The target is a bacterial DUF1330 domain-containing protein. The site addressed by the binder, a nanobody, combines helices with neighbouring strands.

Target sequence: MATPSTENGLTLTVMLWAVPGLEQELSAYEDAVLALLPRYGGRVAERVRRREPDEEHPLEVQVIDLPDTDALEGFLVDPERTSMSSVRDRCVARTQMFEVVRPVPGGPGPSR

Starting nanobody: EVQLVESGGGLVQAGGSLRLSCVASGISISSDFLAWYRQPPGNERDWVATIFYDYTKYADSVKGRFTVSRDNAKNTLYLQMNSLEPEDTATYYCWDKTAKIWGQGTLVTVSS

Predicted starting complex, target first:
């Protein structure tokens, strides 16, 4: 019997813009929040920071892996994470988060 | 006082379209985990769609027909429902999982 479709995992791209002058505060906030991911079986697959910060481009871009949507929901409402919401609101000007997939090596050839 | 208020429900013919709104007051929903649920007459409340920033997910029964979105400036969550079927008849509720608040619901009746 086939296993449930929830075995596929969830991969997200997160892009974060800082309030001008609060770039270090944004990164420190993310240090604290991303450290909670393992509680939910999650991990940071990639995390990059813009070398020359400006207001038009994200300060940070992250790729995050989680087991499923339930794990994402648990992470988002984690009390330790939510206790830091005032810090987030002060230092993060904009967030984009969306689901992504990793292309099969060798390019976009025929769908499998 | 924190409230979510749905509107836009009504009677519509099969094949028609309807847009539901959920206006939040007393909180900002821009960083919240939001969902639409529906309760068909005499049945349990079923999940319809989820949105968090640009992450969206839909129940299989509504994929391709329904679109969840939000307007942060108006503090409003939307559900665009196209190609409506009699089986879509239900009371529709918005849910803010972060704040743990339900709306009061808006009735959608789809006649054949």
């Amino acid at each position: 019997m086939a296993t449930p479709s929830t075995e596929n995992g969830l991969t997200l791209t997160v892009m974060l813009w800082a309030v001008p002058g609060l770039e270090q505060e944004l990164s420190a906030y993310e240090d604290a929040v991303l450290a909670l991911l393992p509680r939910y079986g999650g991990r940071v697959a990639e995390r990059v920071r813009r070398r020359e910060p400006d207001e038009e481009h994200p300060l940070e871009v992250q790729v995050i892996d989680l087991p499923d949507t339930d794990a994402l929901e648990g992470f988002l409402v984690d009390p330790e994470r939510t206790s830091m919401s005032s810090v987030r609101d002060r230092c993060v000007a904009r967030t984009q988060m969306f689901e992504v997939v990793r292309p099969v090596p060798g390019g976009p050839g025929p769908s499998r | 006082e924190v409230q979510l208020v749905e509107s836009g429900g009504g009677l519509v013919q099969a094949g028609g379209s309807l847009r539901l709104s959920c206006v939040a007051s007393g909180i900002s929903i821009s960083s919240d985990f939001l969902a639409w649920y529906r309760q068909p007459p005499g049945n349990e409340r079923d999940w319809v769609a989820t949105i968090f920033y640009d992450y969206t997910k839909y129940a299989d029964s509504v994929k391709g027909r329904f679109t969840v979105s939000r307007d942060n400036a108006k503090n409003t969550l939307y559900l665009q429902m196209n190609s409506l079927e009699p089986e879509d008849t239900a009371t529709y509720y918005c849910w803010d999982k972060t704040a743990k608040i339900w709306g009061q619901g808006t009735l959608v009746t789809v006649s054949s």

The target's helices present charged Glu73, Arg88 and Asp89 alongside nonpolar Leu72, Leu76 and Val77, while its strands supply Leu12, Thr95, Gln96, Met97 and Glu99. Numbering is sequential along each chain rather than by an antibody scheme. All structures and effects on binding are computed, not measured, and reflect a prediction model's assessment of the interface. Each round mutates the incumbent, the best nanobody so far.

## Round 1

Problem: Binder Asp54 contacts target Gln96 and Met97, and binder Lys57 hydrogen-bonds to target Thr69. What do Asp54Glu and Lys57Gln do?

Solution: Predicted stability is about unchanged, so the starting design stays. Glu54 adds a hydrogen bond to target Met97's backbone, perhaps offsetting bonds lost to target Thr69 and Arg88.

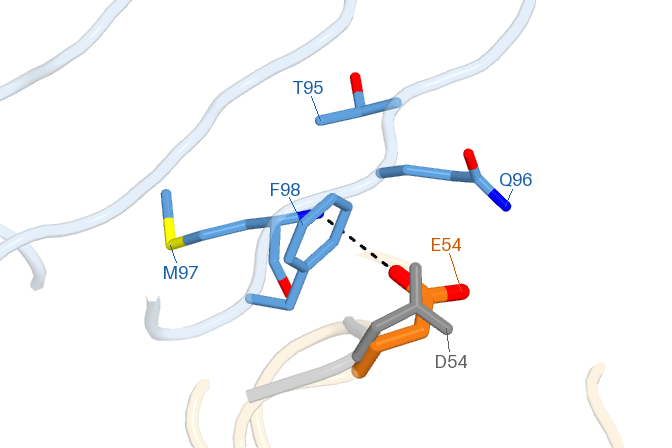
Asp54Glu is shown with the old side chain gray, the new one orange, and target residues, including Gln96 and Met97, blue. In every panel, a dashed line is a polar contact in that particular model; a bond that most other predictions lack is treated as absent in the text.

## Round 2

Problem: In CDR1, binder Ser31 hydrogen-bonds to target Arg88. How does Ser31Asn fare?

Solution: It roughly ties in silico and is not kept. Asn31 rests against that arginine instead, apparently an even trade.

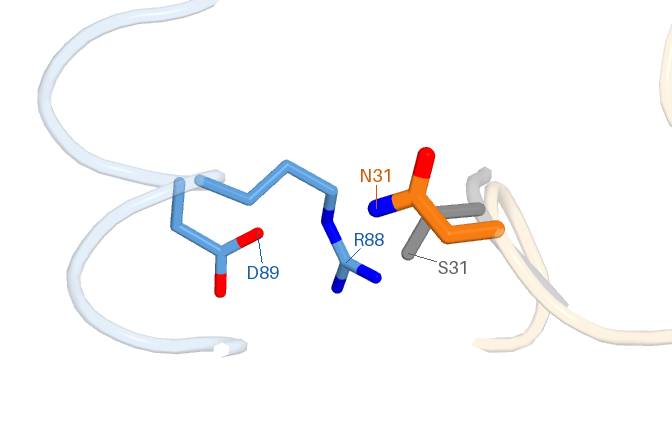
Ser31Asn beside target Arg88 and Asp89.

## Round 3

Problem: In CDR2, binder Phe52 lies against target Leu76 and Met97, while binder Lys57 bonds to target Thr69. What follows from Phe52His with Lys57Arg?

Solution: The pair is predicted to stabilize the complex and is carried forward. His52 keeps both packing partners, and Arg57 forms a salt bridge with target Glu99. That charge pairing may help, though neither mutation is tested alone.

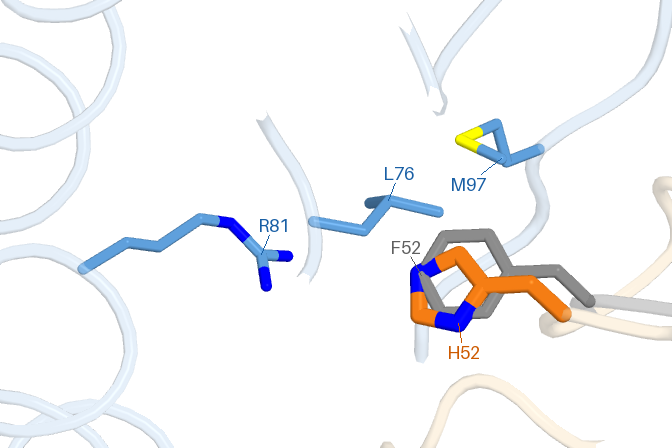
Phe52His beside target Leu76 and Met97.

## Round 4

Problem: Binder Tyr55 packs against target Leu12, Leu72 and Met97, binder Arg57 pairs with target Glu99, and binder Thr98 grazes the helices. What about Tyr55Leu, Arg57Ala and Thr98Val?

Solution: The variant underperforms in silico and is dropped. It cannot be placed reliably, possibly because both an aromatic ring and a charge are gone.

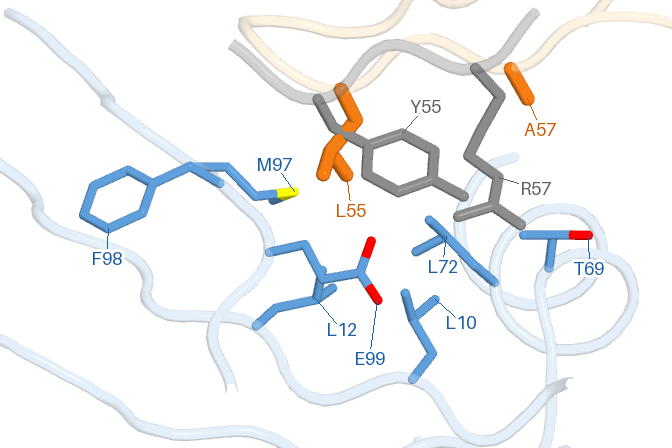
Tyr55Leu and Arg57Ala with target Leu12, Leu72, Met97 and Glu99.

## Round 5

Problem: Binder Ser30 has no steady partner, Ser31 bonds to target Arg88, and Phe33 meets target Glu73 and Leu76. How do Ser30Lys, Ser31Asn and Phe33Leu fare?

Solution: Together they outperform the incumbent in silico, and all are kept. Lys30 brushes target Asp89, Asn31 hydrogen-bonds to it, and Leu33 sits against target Glu73 and Val77. CDR1 may now fit the helices better, but no single mutation can take the credit.

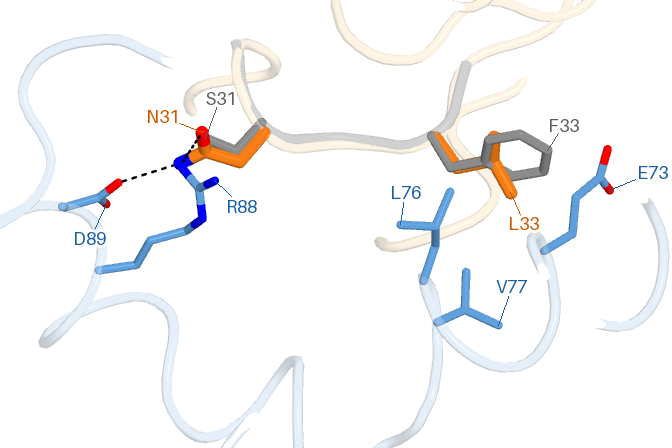
Phe33Leu and Ser31Asn with target Glu73, Val77, Arg88 and Asp89.

## Round 6

Problem: Binder Leu33 touches target Glu73 and Val77, and binder Tyr55 touches target Leu12, Leu72 and Met97. What do Leu33His and Tyr55Trp do?

Solution: They are predicted to destabilize the complex, so the incumbent stays. His33 keeps the same partners, while Trp55 leaves target Leu12 and spreads along the helix. Binder Lys97 loses its salt bridge to target Glu73, which may outweigh the added packing.

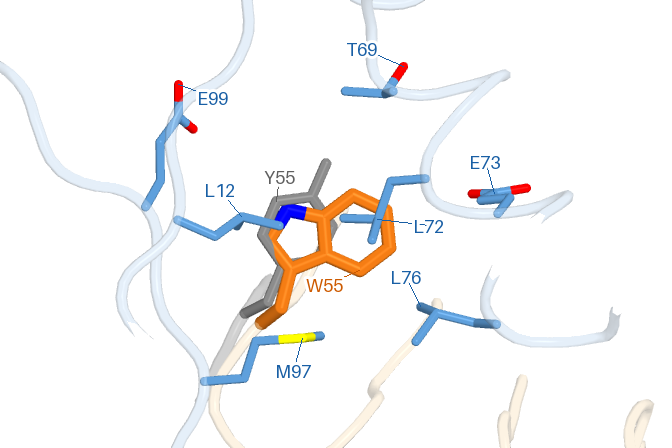
Tyr55Trp among target Leu12, Leu72, Glu73 and Met97.

## Round 7

Problem: Binder Thr50 skims target Glu73, while binder Asp54 touches target Gln96 and pairs backbones with Met97. What follows from Thr50Leu with Asp54Tyr?

Solution: This pair underperforms in silico and is discarded. Both new side chains find packing, but binder positions 54 and 55 lose their backbone pairing with target Met97, a plausible cost.

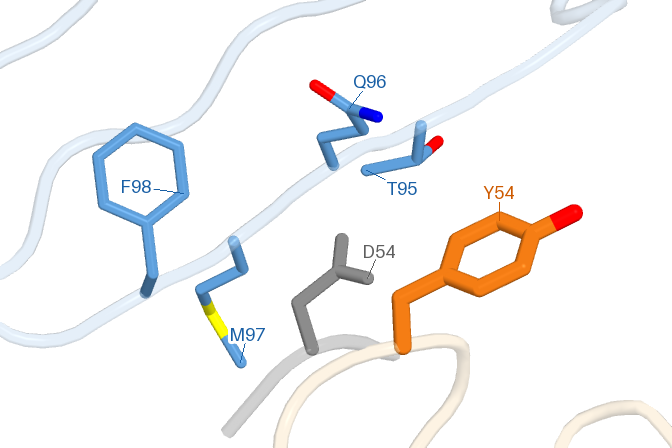
Asp54Tyr beside target Thr95, Gln96 and Met97.

## Round 8

Problem: Binder Tyr53 hydrogen-bonds to target Arg88 and touches target Thr95 and Met97. Binder Leu33 and Asp54 sit as before. How do Leu33Phe, Tyr53Phe and Asp54Asn fare?

Solution: Strong destabilization is predicted, and none is kept. Phe33 trades target Val77 for Leu76, Phe53 lacks the hydrogen-bonding hydroxyl, and backbone pairing with target Met97 disappears, although Asn54 still bonds to that residue. These changes may compound.

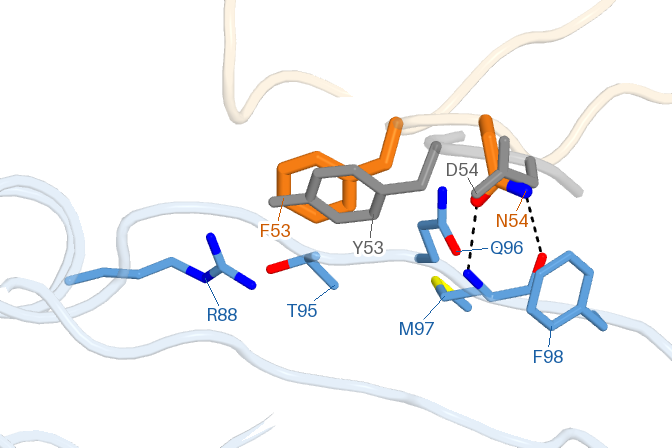
Asp54Asn and Tyr53Phe with target Arg88, Gln96 and Met97.

## Round 9

Problem: In CDR3, binder Lys97 forms a salt bridge with target Glu73. What does Lys97Asn do?

Solution: It underperforms by a wide margin in silico, so lysine stays. The shorter, neutral asparagine only grazes target Val77, suggesting that the charge pair matters greatly.

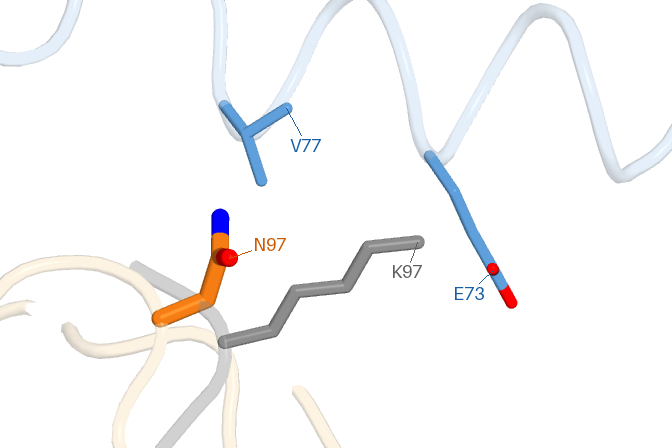
Lys97Asn beside target Glu73 and Val77.

## Round 10

Problem: Binder Asn31 touches target Arg88 and hydrogen-bonds to target Asp89. What about Asn31Tyr?

Solution: The mutation is predicted to destabilize the complex and is dropped. Tyr31 lies against both residues without the hydrogen bond, and its ring probably suits this charged patch less well.

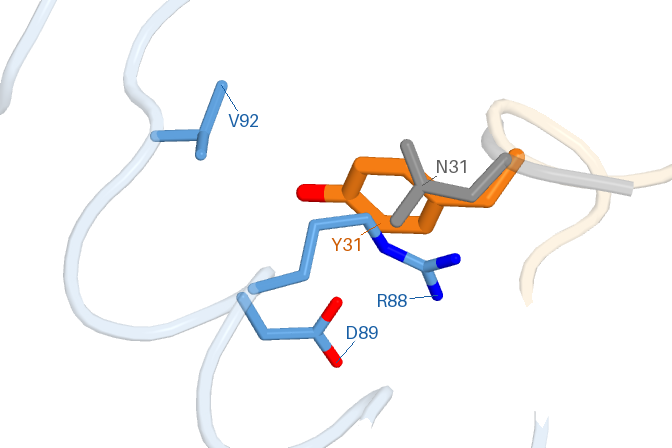
Asn31Tyr near target Arg88, Asp89 and Val92.

## Round 11

Problem: Binder Tyr53 bonds to target Arg88 and packs against it and target Thr95 and Met97. How does Tyr53Arg fare?

Solution: The variant outperforms the incumbent in silico and replaces it. Arg53 lies against target Arg88 despite their like charges, and binder Asp54 loses its backbone-to-backbone bond, so local contacts do not explain the gain. Changes elsewhere may compensate: binder Lys30 packs against target Asp89, and binder Tyr55 hydrogen-bonds to target Glu99.

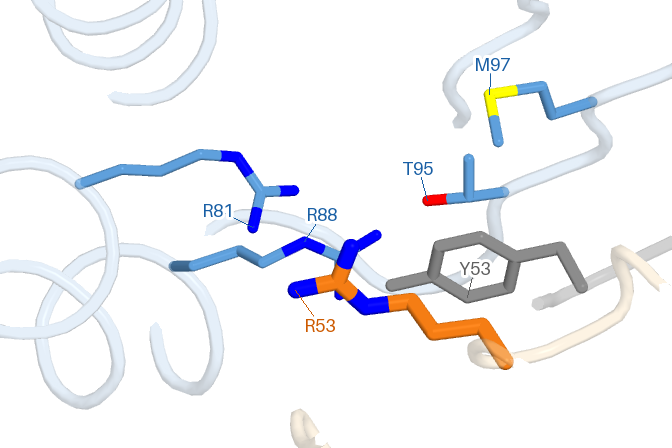
Tyr53Arg among target Arg81, Arg88, Thr95 and Met97.

## Round 12

Problem: Binder Asp54 now touches target Gln96 and hydrogen-bonds to target Met97's backbone. What does Asp54Gly do?

Solution: It is predicted to destabilize the complex severely and is rejected. No dependable pose emerges. Glycine removes the side chain and probably loosens the loop facing the strand.

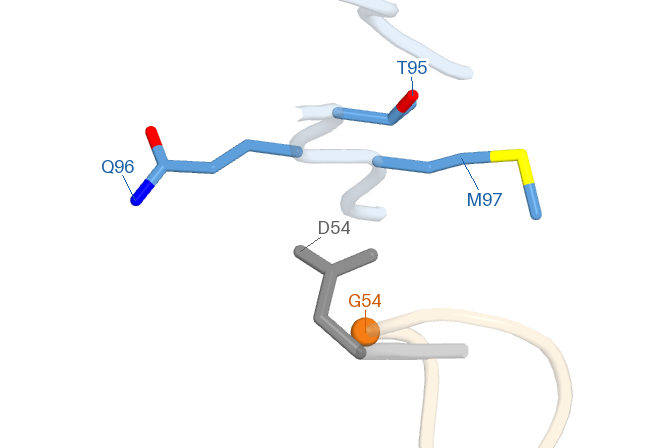
Asp54Gly, overlaid on the incumbent's pose, beside target Gln96 and Met97.

## Round 13

Problem: Binder Asn31 contacts target Ser85 and Asp89, Arg53 meets target Arg88, and Asp54 meets target Gln96 and Met97. What follows from Asn31Gln, Arg53Asn and Asp54Leu?

Solution: The trio greatly underperforms in silico, leaving the incumbent in place. Gln31 adds a bond to target Arg88, but Asn53 scarcely reaches that residue and Leu54 packs without a hydrogen bond. Binder Lys30 also loses its salt bridge to target Asp89. The lost polar contacts may be responsible.

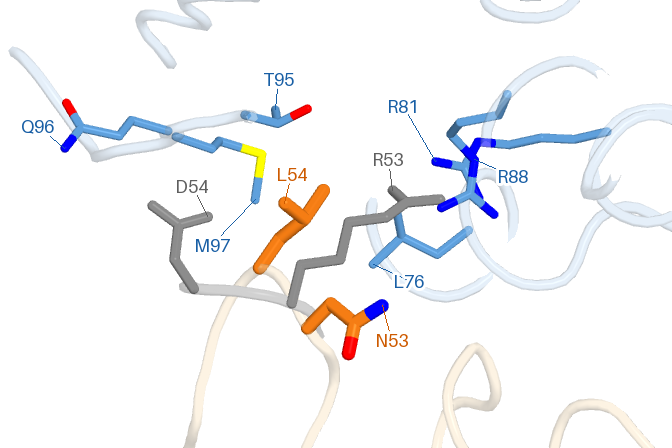
Asp54Leu and Arg53Asn with target Arg88, Thr95 and Met97.

## Round 14

Problem: Binder Leu33 rests on target Glu73 and Val77, and binder Asp54 bonds to target Met97. What about Leu33Phe with Asp54Gln?

Solution: A large destabilization is predicted, and neither is kept. The binder's placement is uncertain, so contacts cannot explain the result.

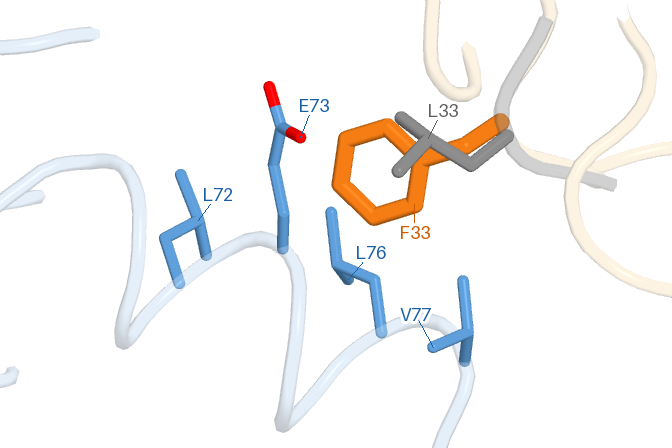
Leu33Phe, overlaid on the incumbent's pose, near target Glu73, Leu76 and Val77.

## Round 15

Problem: Binder Tyr55 packs against target Leu72 and Met97 and bonds to target Glu99. How does Tyr55Asp fare?

Solution: In silico it underperforms badly, so tyrosine stays. There is no reliable pose, but aspartate would likely forfeit nonpolar packing and repel the target's glutamate.

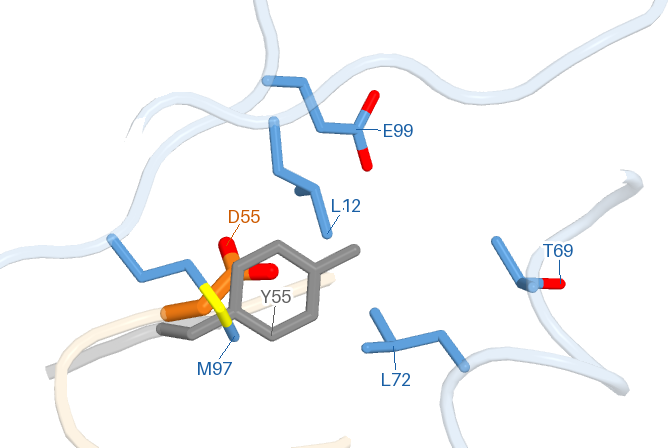
Tyr55Asp, overlaid on the incumbent's pose, near target Leu72, Met97 and Glu99.

## Round 16

Problem: Binder Leu33 contacts target Glu73 and Val77. What does Leu33Tyr do?

Solution: It is predicted to destabilize the complex sharply and is discarded. Tyr33 also reaches target Leu76, but the binder shifts, suggesting that the ring is too bulky for the incumbent's arrangement.

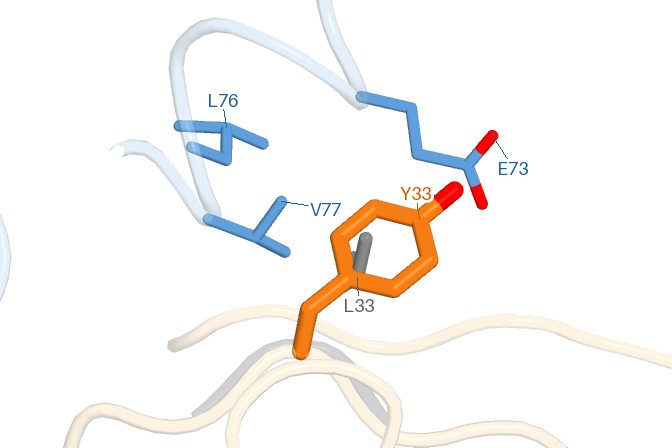
Leu33Tyr beside target Glu73, Leu76 and Val77.

## Round 17

Problem: With binder Leu33 on target Glu73 and Val77, and binder Asp54 on target Gln96 and Met97, what follows from Leu33Ile and Asp54Glu?

Solution: The pair heavily underperforms in silico and is dropped. Ile33 keeps the same partners, while Glu54 abandons target Met97 for a salt bridge with target Arg88. Binder Asn31 and Tyr55 lose hydrogen bonds too. Glutamate was tolerated in round 1, so the altered surroundings or isoleucine's branching may matter.

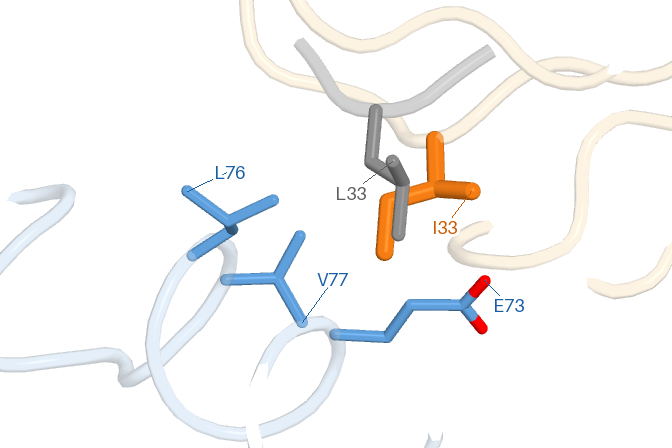
Leu33Ile beside target Glu73, Leu76 and Val77.

## Round 18

Problem: Binder Asn31 touches target Ser85 and bonds to target Asp89. What about Asn31Ser?

Solution: The reversion is predicted to destabilize the complex, so asparagine stays. Ser31 merely brushes target Ser85 and seems too short for the bond. Asparagine lacked that bond in round 2, which may explain the earlier tie.

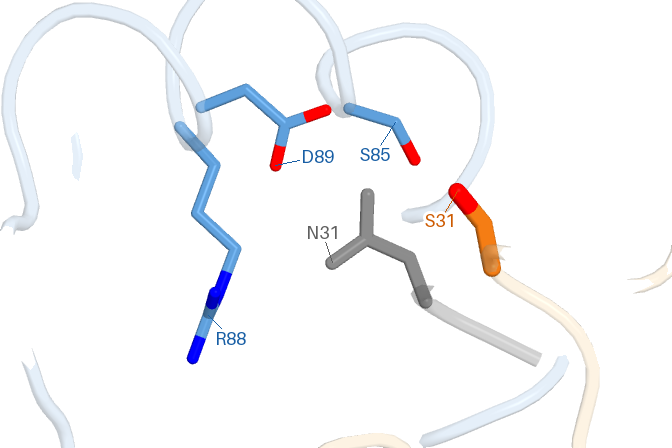
Asn31Ser near target Ser85, Arg88 and Asp89.

## Round 19

Problem: Binder Asn31 still contacts target Ser85 and Asp89. How does Asn31Tyr fare with binder Arg53 present?

Solution: It again underperforms in silico and is not kept. Tyr31 retains the hydrogen bond, but binder Lys30 loses packing against target Asp89, and binder Tyr55 its bond to target Glu99. The ring may unsettle other contacts.

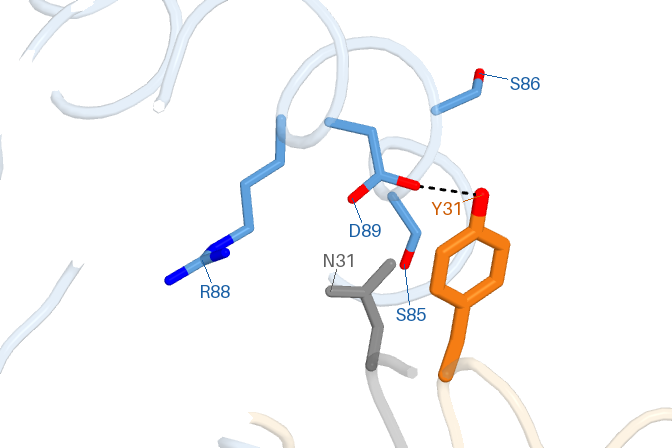
Asn31Tyr near target Ser85, Arg88 and Asp89.

## What the predictions favor

The best design comes from round 11 and far outperforms the start in silico, with a confidently predicted interface. It carries Ser30Lys, Ser31Asn, Phe33Leu, Phe52His, Tyr53Arg and Lys57Arg.

Final nanobody: EVQLVESGGGLVQAGGSLRLSCVASGISIKNDLLAWYRQPPGNERDWVATIHRDYTRYADSVKGRFTVSRDNAKNTLYLQMNSLEPEDTATYYCWDKTAKIWGQGTLVTVSS

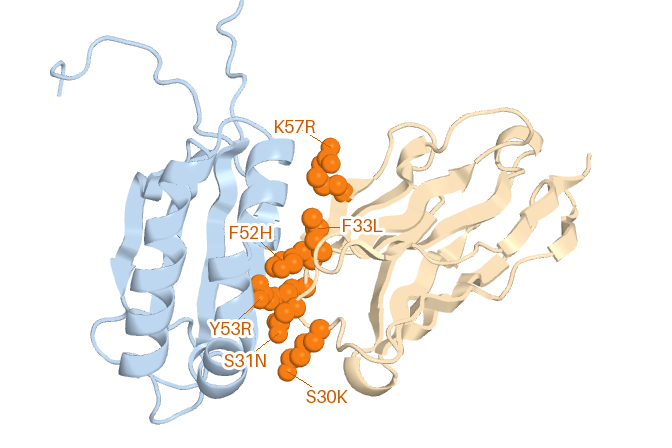
The final complex shows the target in pale blue, the binder in pale orange, and side chains that differ from the start as orange spheres.

Along the target's strand, the predictions favor binder Asp54, bonded to target Met97's backbone, and binder Tyr55, whose ring covers target Leu72 and Met97. On the helices, they favor binder Lys97 paired with target Glu73, a leucine at binder position 33 against target Val77, and a compact amide at binder position 31 bonded to target Asp89.

Arginine is preferred to tyrosine at binder position 53, for unclear reasons. Binder Lys30, His52 and Arg57 are supported only in combinations, and Arg57 ends up against target Thr69 without its earlier salt bridge.

The predictions disfavor tyrosine at binder positions 31 and 33, glycine at 54, aspartate at 55 and a short neutral side chain at 97. Above all, they favor preserving the polar pairings over adding bulk for extra contact.